Fitting a Small Binder to the S23 Ribosomal Protein

How does a small protein grip a surface where oily, polar and charged groups lie side by side? Covering hydrocarbon is rewarding, but polar atoms that lose their water need new partners. That is the problem posed by the S23 ribosomal protein from Bacteroidota, at a largely helical site formed by residues near both ends of its chain and a few from the middle.

Target sequence: MKRFEDLEVYQKAFEFSIKIYKITSSKIFDSNIKNQIQRAVLSIPLNIAEGFELQSNKQFVKFLYISKGSSGEVRSLLRICERLEYLESKNVQELIIESENISKQLSKFINYLKRSEIY

Starting design, a 63-residue minibinder: GKKRIKYSLEELKDLAKIINANPQEAVENLAELMGYASVSLAEEPDEDGLYTVTFYLTEEDAQ

Co-folded model of the target and the binder:
Amino acid sequence: MKRFEDLEVYQKAFEFSIKIYKITSSKIFDSNIKNQIQRAVLSIPLNIAEGFELQSNKQFVKFLYISKGSSGEVRSLLRICERLEYLESKNVQELIIESENISKQLSKFINYLKRSEIY
Amino acid sequence: GKKRIKYSLEELKDLAKIINANPQEAVENLAELMGYASVSLAEEPDEDGLYTVTFYLTEEDAQ
Repeated sequence: MKRFEDLEVYQKAFEFSIKIYKITSSKIFDSNIKNQIQRAVLSIPLNIAEGFELQSNKQFVKFLYISKGSSGEVRSLLRICERLEYLESKNVQELIIESENISKQLSKFINYLKRSEIY
Repeated sequence: GKKRIKYSLEELKDLAKIINANPQEAVENLAELMGYASVSLAEEPDEDGLYTVTFYLTEEDAQ
């Protein structure tokens, strides 16, 4: 593995972050909610990158778990945005599916790393 | 030493997708990430349909 940019889960998290920023910046004027979801979604790709660069198997897994937690935080915030009518249900549904796919891919990657750990 | 892990074809395809590589390259990248010297992927599945991936700690272990 040459670079974290080569990982599909990083690429998906990166594009998801851009999408969330564009949607929330244009549609959400509640600065507290907007800032929280934008911070949470950025945490996903940034923790993948940080964990990769530490060049430690155990640290990489730890940071991937942090990214997974952030994807769940984004999902929760999207439900809040839907209930507060800041975002349309159709848009929320699509974004939640994308967040769940990223979380699932993170879980699979973590499992491969843990199964191949050196004792 | 060495470590053997058996994967289904689906598991190999999932790993390949995560790493953006073909299955052989994907297990090589996983081995590099985890600090192994090398890895082999069985060309054929066993009787249960599982592919053995062998991770080698040193190049001597891989001979």

Every structure and every verdict on binding here is computed, and none is measured. Each new design is made from the working design, the best so far, and compared with it. Changes always refer to the binder.

Q: What happens with K6M/E11G/Y36K, spread over the first strand, the first helix and a loop?

A: By the model, this design is less likely to bind. In the starting design, binder Lys6 makes a backbone hydrogen bond to target Arg115. Binder Glu11 forms a salt bridge with that arginine and engages target Tyr112, while binder Tyr36 rests on target Ser116 and Ile118. The variant has no reliable placement. Glycine deletes the salt-bridging group and can loosen a helix, but any of the changes could be responsible.

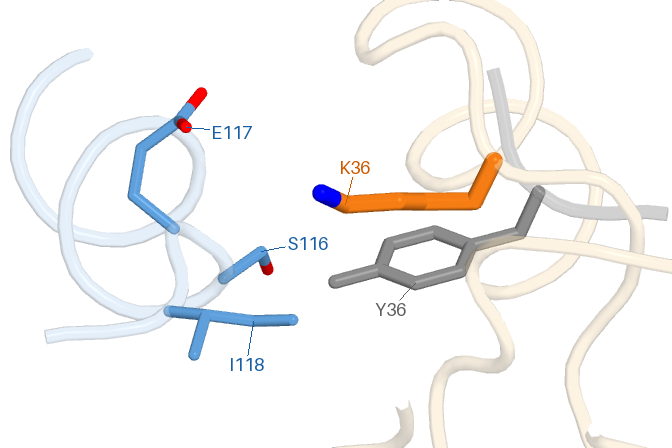
Y36K near target Ser116, Glu117 and Ile118, with the old side chain gray, the new one orange and target residues blue. Dashes in these pictures mark polar contacts in a single prediction; the text goes by what most predictions agree on, which may be fewer bonds.

Q: What about K6M alone?

A: The predicted chance of binding is about the same, so the starting design stays. Binder Met6 keeps the hydrogen bond to target Arg115, which uses the backbone and needs no particular side chain. That shifts suspicion for the previous result toward E11G and Y36K.

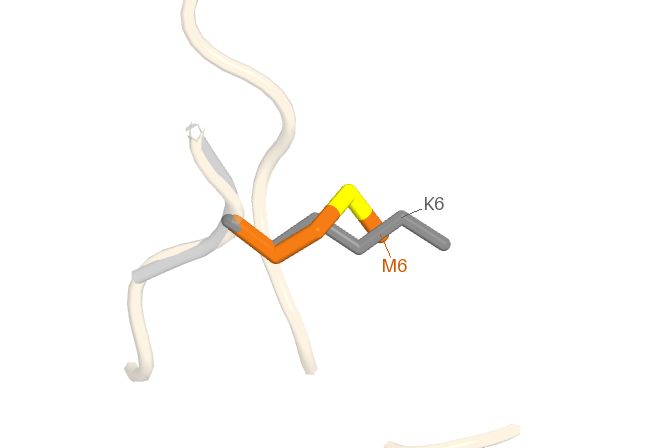
K6M, with no target residue close enough to be drawn.

Q: How does D14R/K17L/L30A fare, altering both helices?

A: It is far less likely to bind, by the model, and cannot be positioned with confidence. Binder Asp14 normally pairs with target Lys108, Lys17 lies against target Glu8, and Leu30 against target Leu113. Arginine would put like charges together, leucine would offer an acid no partner, and alanine would shrink an oily contact. Their separate costs are unknown.

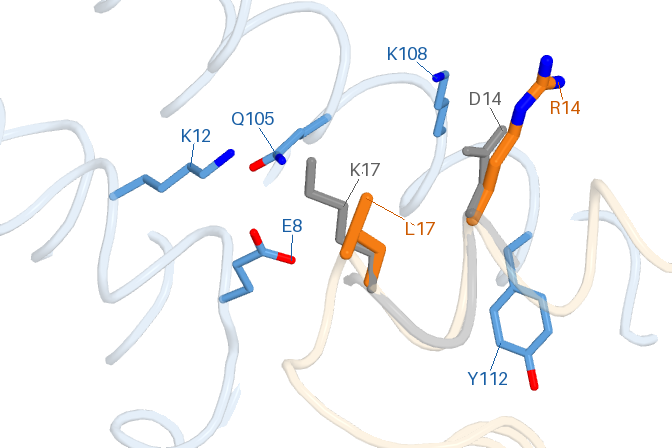
D14R and K17L with target Glu8, Lys12, Gln105, Lys108 and Tyr112.

Q: And E11F/K17R/L30I, in the same two helices?

A: The model rates binding much less likely, and no dependable pose emerges. Binder position 17 keeps its charge beside target Glu8, and position 30 stays hydrophobic beside target Leu113. Phenylalanine at 11, however, cannot form the salt bridge to target Arg115. That is a plausible cause, though it is not isolated.

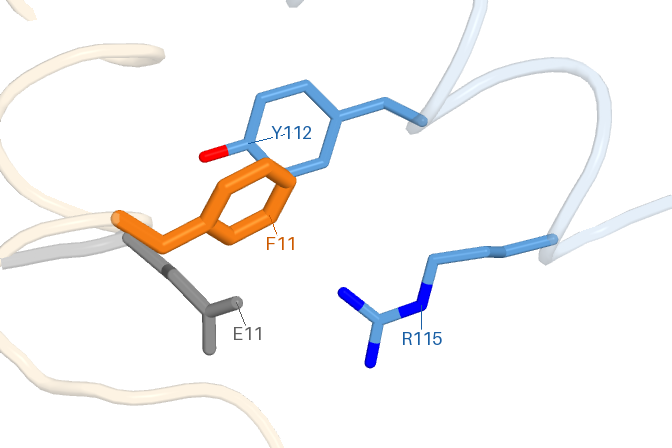
E11F with target Tyr112 and Arg115, the variant laid onto the earlier design's pose.

Q: What comes of K6M/N20H/Y36W, which puts new rings in two loops?

A: Binding becomes less likely in the model, with no trustworthy arrangement of the pair. Binder Asn20 had hydrogen-bonded to target Gln11 and the backbone of target Asp6. Histidine may not reproduce that geometry, and tryptophan may not fit where binder Tyr36 meets target Ser116. Since K6M alone is neutral, the loop changes are the likelier culprits.

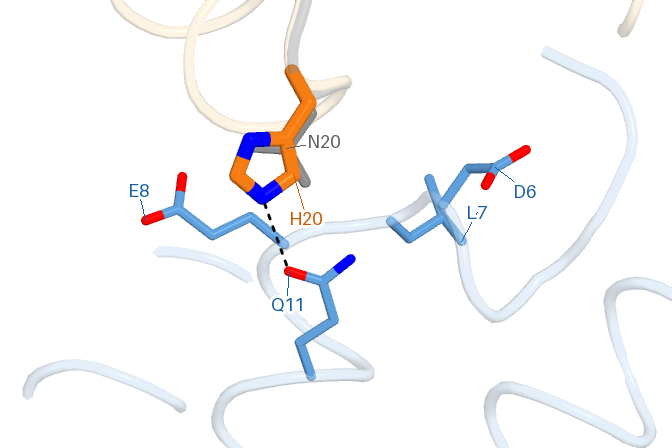
N20H with target Asp6, Leu7, Glu8 and Gln11.

Q: Where does K3G/N29V/Y36I lead, in the first strand, second helix and following loop?

A: To a design less likely to bind, by the model. Binder Lys3 had hydrogen-bonded to the backbone of target Arg115 and Glu117, whereas glycine only grazes target Tyr119. Binder Val29 touches target Lys2, giving up asparagine's hydrogen bond to target Met1. Binder Ile36 holds no lasting contact, and Met34 slips off target Asn57 and Leu113. New packing on target Tyr112 and Phe60 apparently cannot make up for these losses.

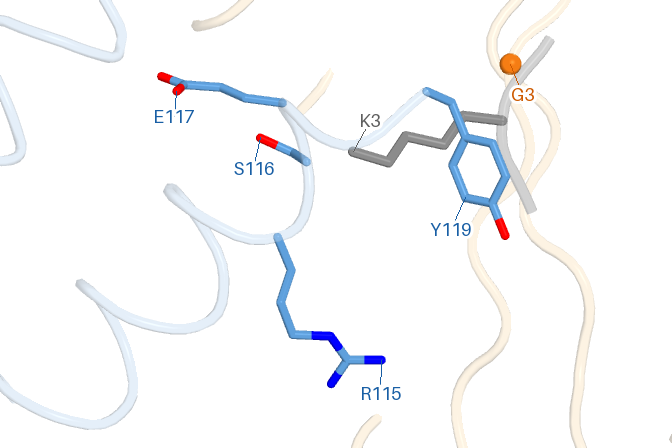
K3G with target Arg115, Ser116, Glu117 and Tyr119.

Q: What does Y7M/D14S/N20V do, across the first strand, first helix and next loop?

A: Predicted binding becomes far less likely, and the pose is uncertain. The changes remove the binder ring lying on target Tyr112 and Arg115, the acid paired with target Lys108, and the amide bonded to target Asp6 and Gln11. Each could matter, and the blame cannot be divided.

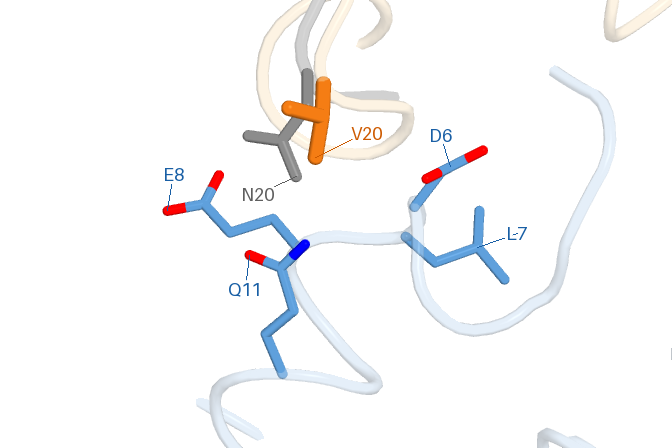
N20V with target Asp6, Leu7, Glu8 and Gln11.

Q: What is the effect of K6V in the first strand?

A: The design is about as likely to bind as before, by the model, and is not adopted. Binder Val6 retains the backbone bond to target Arg115. Lysine, methionine and valine all serve, suggesting that this side chain contributes little.

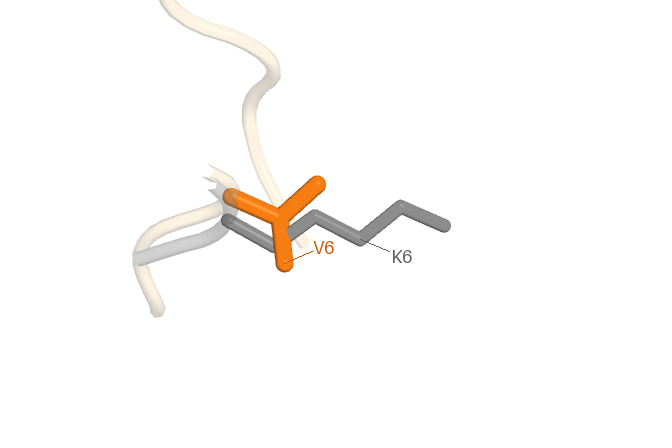
K6V, with no target residue near enough to appear.

Q: And L15H in the first helix?

A: This single change makes binding far less likely in the model. Binder Leu15 sits against the ring of target Tyr112, and with histidine the complex has no convincing pose. A flat, polar ring is probably a poor substitute for leucine's hydrocarbon, at the interface or within the binder's own fold.

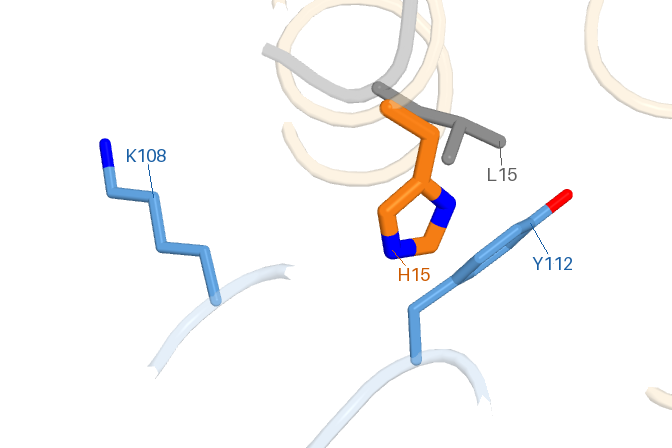
L15H with target Lys108 and Tyr112.

Q: What follows from G35F, in the loop after the second helix?

A: The modelled likelihood of binding is essentially unchanged, so glycine stays. Binder Gly35 only brushes target Ile118, while phenylalanine lies against target Gln55 and Ser56. These polar neighbors may offer an oily ring little reward. Extra contact is not automatically useful.

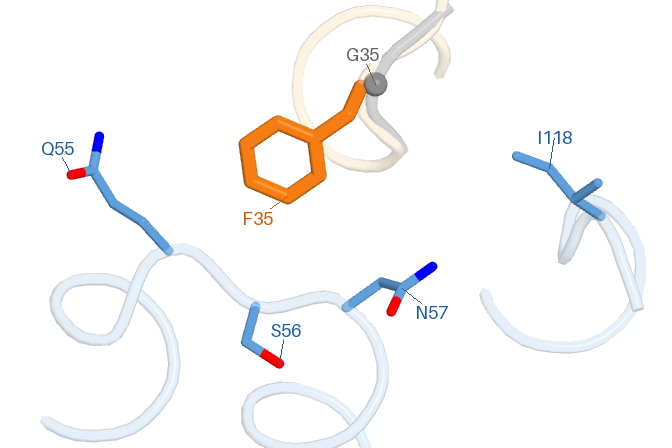
G35F with target Gln55, Ser56, Asn57 and Ile118.

Q: How does L15D fare in the first helix?

A: By the model, it is much less likely to bind. The leucine contact with target Tyr112 gives way to an unreliable pose. Aspartate is short, charged and costly to bury. Together with histidine, it suggests that binder position 15 needs a nonpolar side chain.

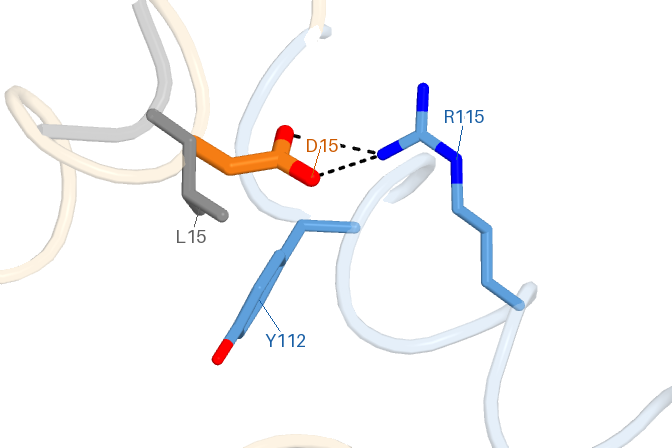
L15D with target Tyr112 and Arg115.

Q: What about N20R/M34R/Y36F, in two loops and the second helix?

A: The combination is less likely to bind, by the model, and yields no secure placement. Binder Asn20 gives up its amide beside target Asp6 and Gln11. A long cation replaces binder Met34, which was tucked against target Asn57, Leu113, Ser116 and Glu117. Binder Tyr36 loses its hydroxyl, a possible partner for the backbone of target Ser116. This design alone cannot separate the effects.

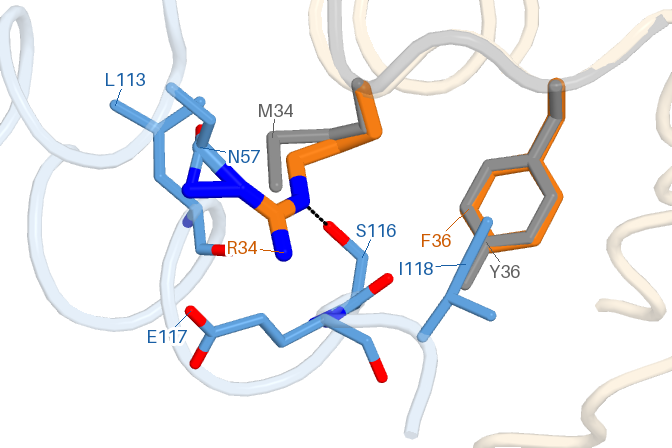
M34R and Y36F with target Asn57, Leu113, Ser116, Glu117 and Ile118.

Q: And N20R on its own?

A: It is more likely to bind, by the model, and becomes the working design. Binder Arg20 trades asparagine's hydrogen bonds for one to the backbone of target Glu5, lies along target Asp6 and Glu8, and forms a salt bridge with Glu8. Binder Lys17 loses its contact with that glutamate. A positive charge seems to suit this acidic patch, which points to M34R, Y36F or both in the previous setback.

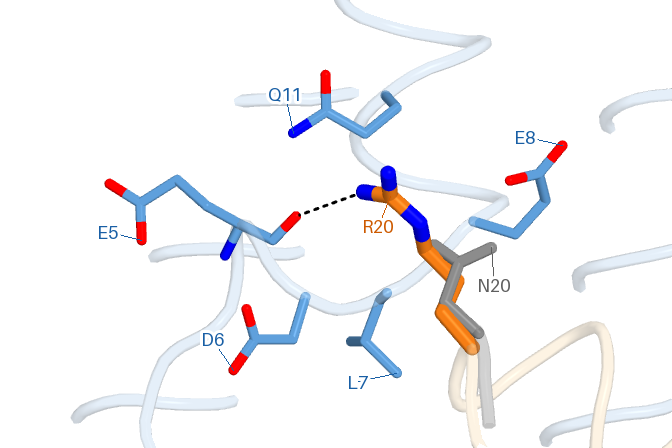
N20R with target Glu5, Asp6, Leu7, Glu8 and Gln11.

Q: From there, what does E11R/R20F/Y36W do in the first helix and two loops?

A: The model finds binding far less likely and settles on no firm pose. Binder Arg11 would face target Arg115 with the same charge, and Phe20 cannot pair with target Glu8. Tryptophan may also disturb the bonds from binder Tyr36 to the backbone of target Ser116 and Glu117. Losing two salt bridges is a reasonable, unproven explanation.

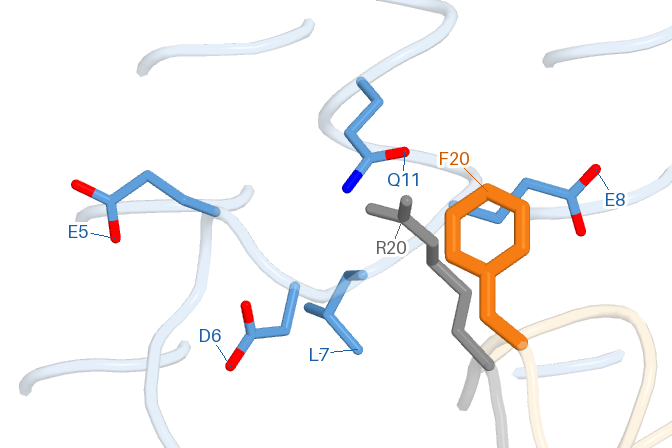
R20F with target Glu5, Asp6, Leu7, Glu8 and Gln11.

Q: What happens with M34Q in the second helix?

A: Binding is more likely, by the model, and the change joins N20R in the working design. Methionine merely packed here. Binder Gln34, of similar length, hydrogen-bonds to target Asn57, Ser116 and the backbone of Leu113. Satisfying these polar groups appears to outweigh the lost packing of binder Tyr36 on target Ser116.

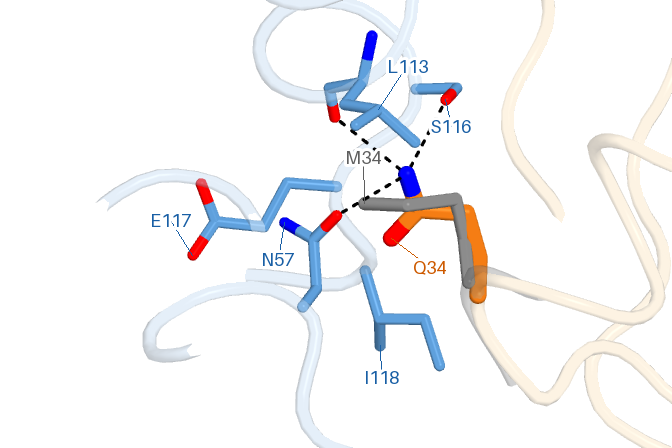
M34Q with target Asn57, Leu113, Ser116, Glu117 and Ile118.

Q: What comes of D14E/I19F/Q34E, across both helices?

A: This design is more likely to bind, by the model, and all three changes carry forward. Binder Glu14 keeps the salt bridge to target Lys108 and, being longer, also hydrogen-bonds to target Tyr112. Binder Phe19 meets target Leu7 and Phe109, where isoleucine touched target Met1. Binder Glu34 keeps the bonds to target Asn57 and Ser116 but drops the one to Leu113. Binder Leu30 and Leu33 gain packing on target Leu113, and Leu33 also on Phe109, while binder Ile18 leaves target Gln105. Fuller hydrophobic cover may help, but no single change can claim the gain.

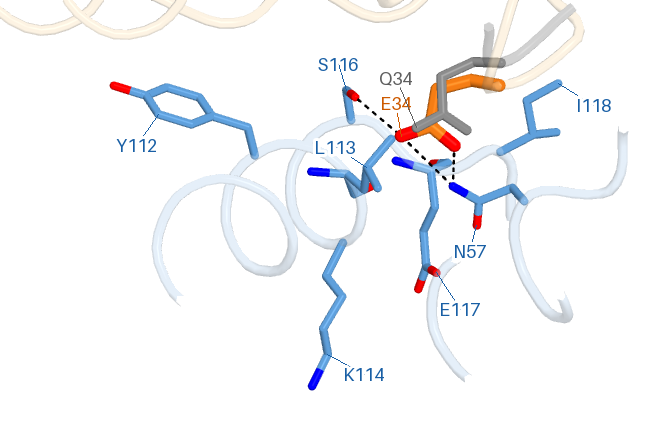
Q34E with target Asn57, Tyr112, Leu113, Lys114, Ser116, Glu117 and Ile118.

Q: How does I18F fare in the first helix?

A: It leaves the design less likely to bind, by the model, so isoleucine stays. Binder Phe18 keeps the backbone bond to target Glu8 and the packing on target Phe109 and Tyr112, and adds target Gln105 and Lys108. But binder Leu33 loses target Phe109. The larger ring may crowd the interface, though the contacts do not settle this.

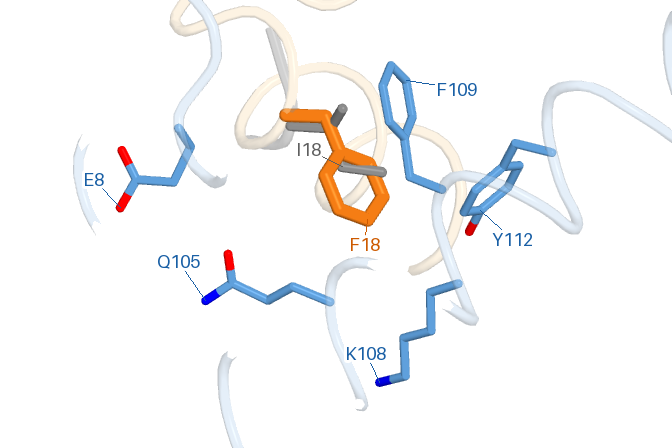
I18F with target Glu8, Gln105, Lys108, Phe109 and Tyr112.

The best design overall carries D14E/I19F/N20R/M34E. By the model, it is far more likely to bind than the starting design, and its interface is predicted with confidence.

Final sequence: GKKRIKYSLEELKELAKIFRANPQEAVENLAELEGYASVSLAEEPDEDGLYTVTFYLTEEDAQ

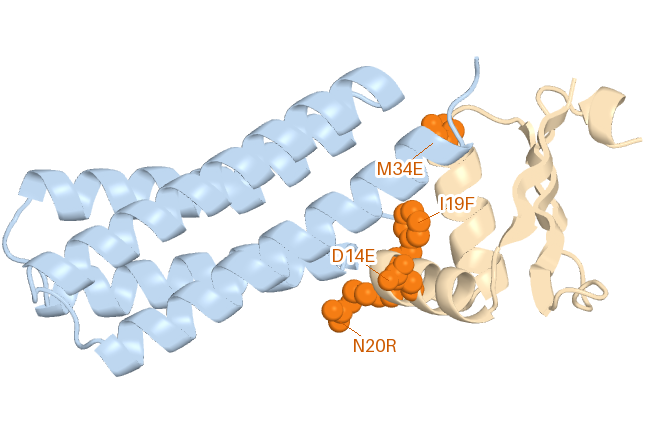
The whole final complex, target pale blue and binder pale orange, with side chains that differ from the start as orange spheres.

So what does this target want? The predictions favor a hydrophobic center: binder Leu15 on target Tyr112, with Ile18, Phe19, Leu30 and Leu33 covering target Phe109, Leu113 and their neighbors. Around it they favor matched charges, with arginine at binder position 20 for target Glu8 and acids at 11 and 14 for target Arg115 and Lys108. Binder position 34 does best with glutamine or glutamate, which hydrogen-bond to target Asn57 and Ser116. Binder Lys3, Tyr7 and Tyr36 hold the target's C-terminal stretch and look worth keeping, although they, like the acids, are changed only in combination. Positions 6 and 35 tolerate the substitutions tried, without benefit.

The predictions argue against polar or charged residues at binder position 15, phenylalanine at 18 and, more tentatively, positive charges at 11, 14 or 34.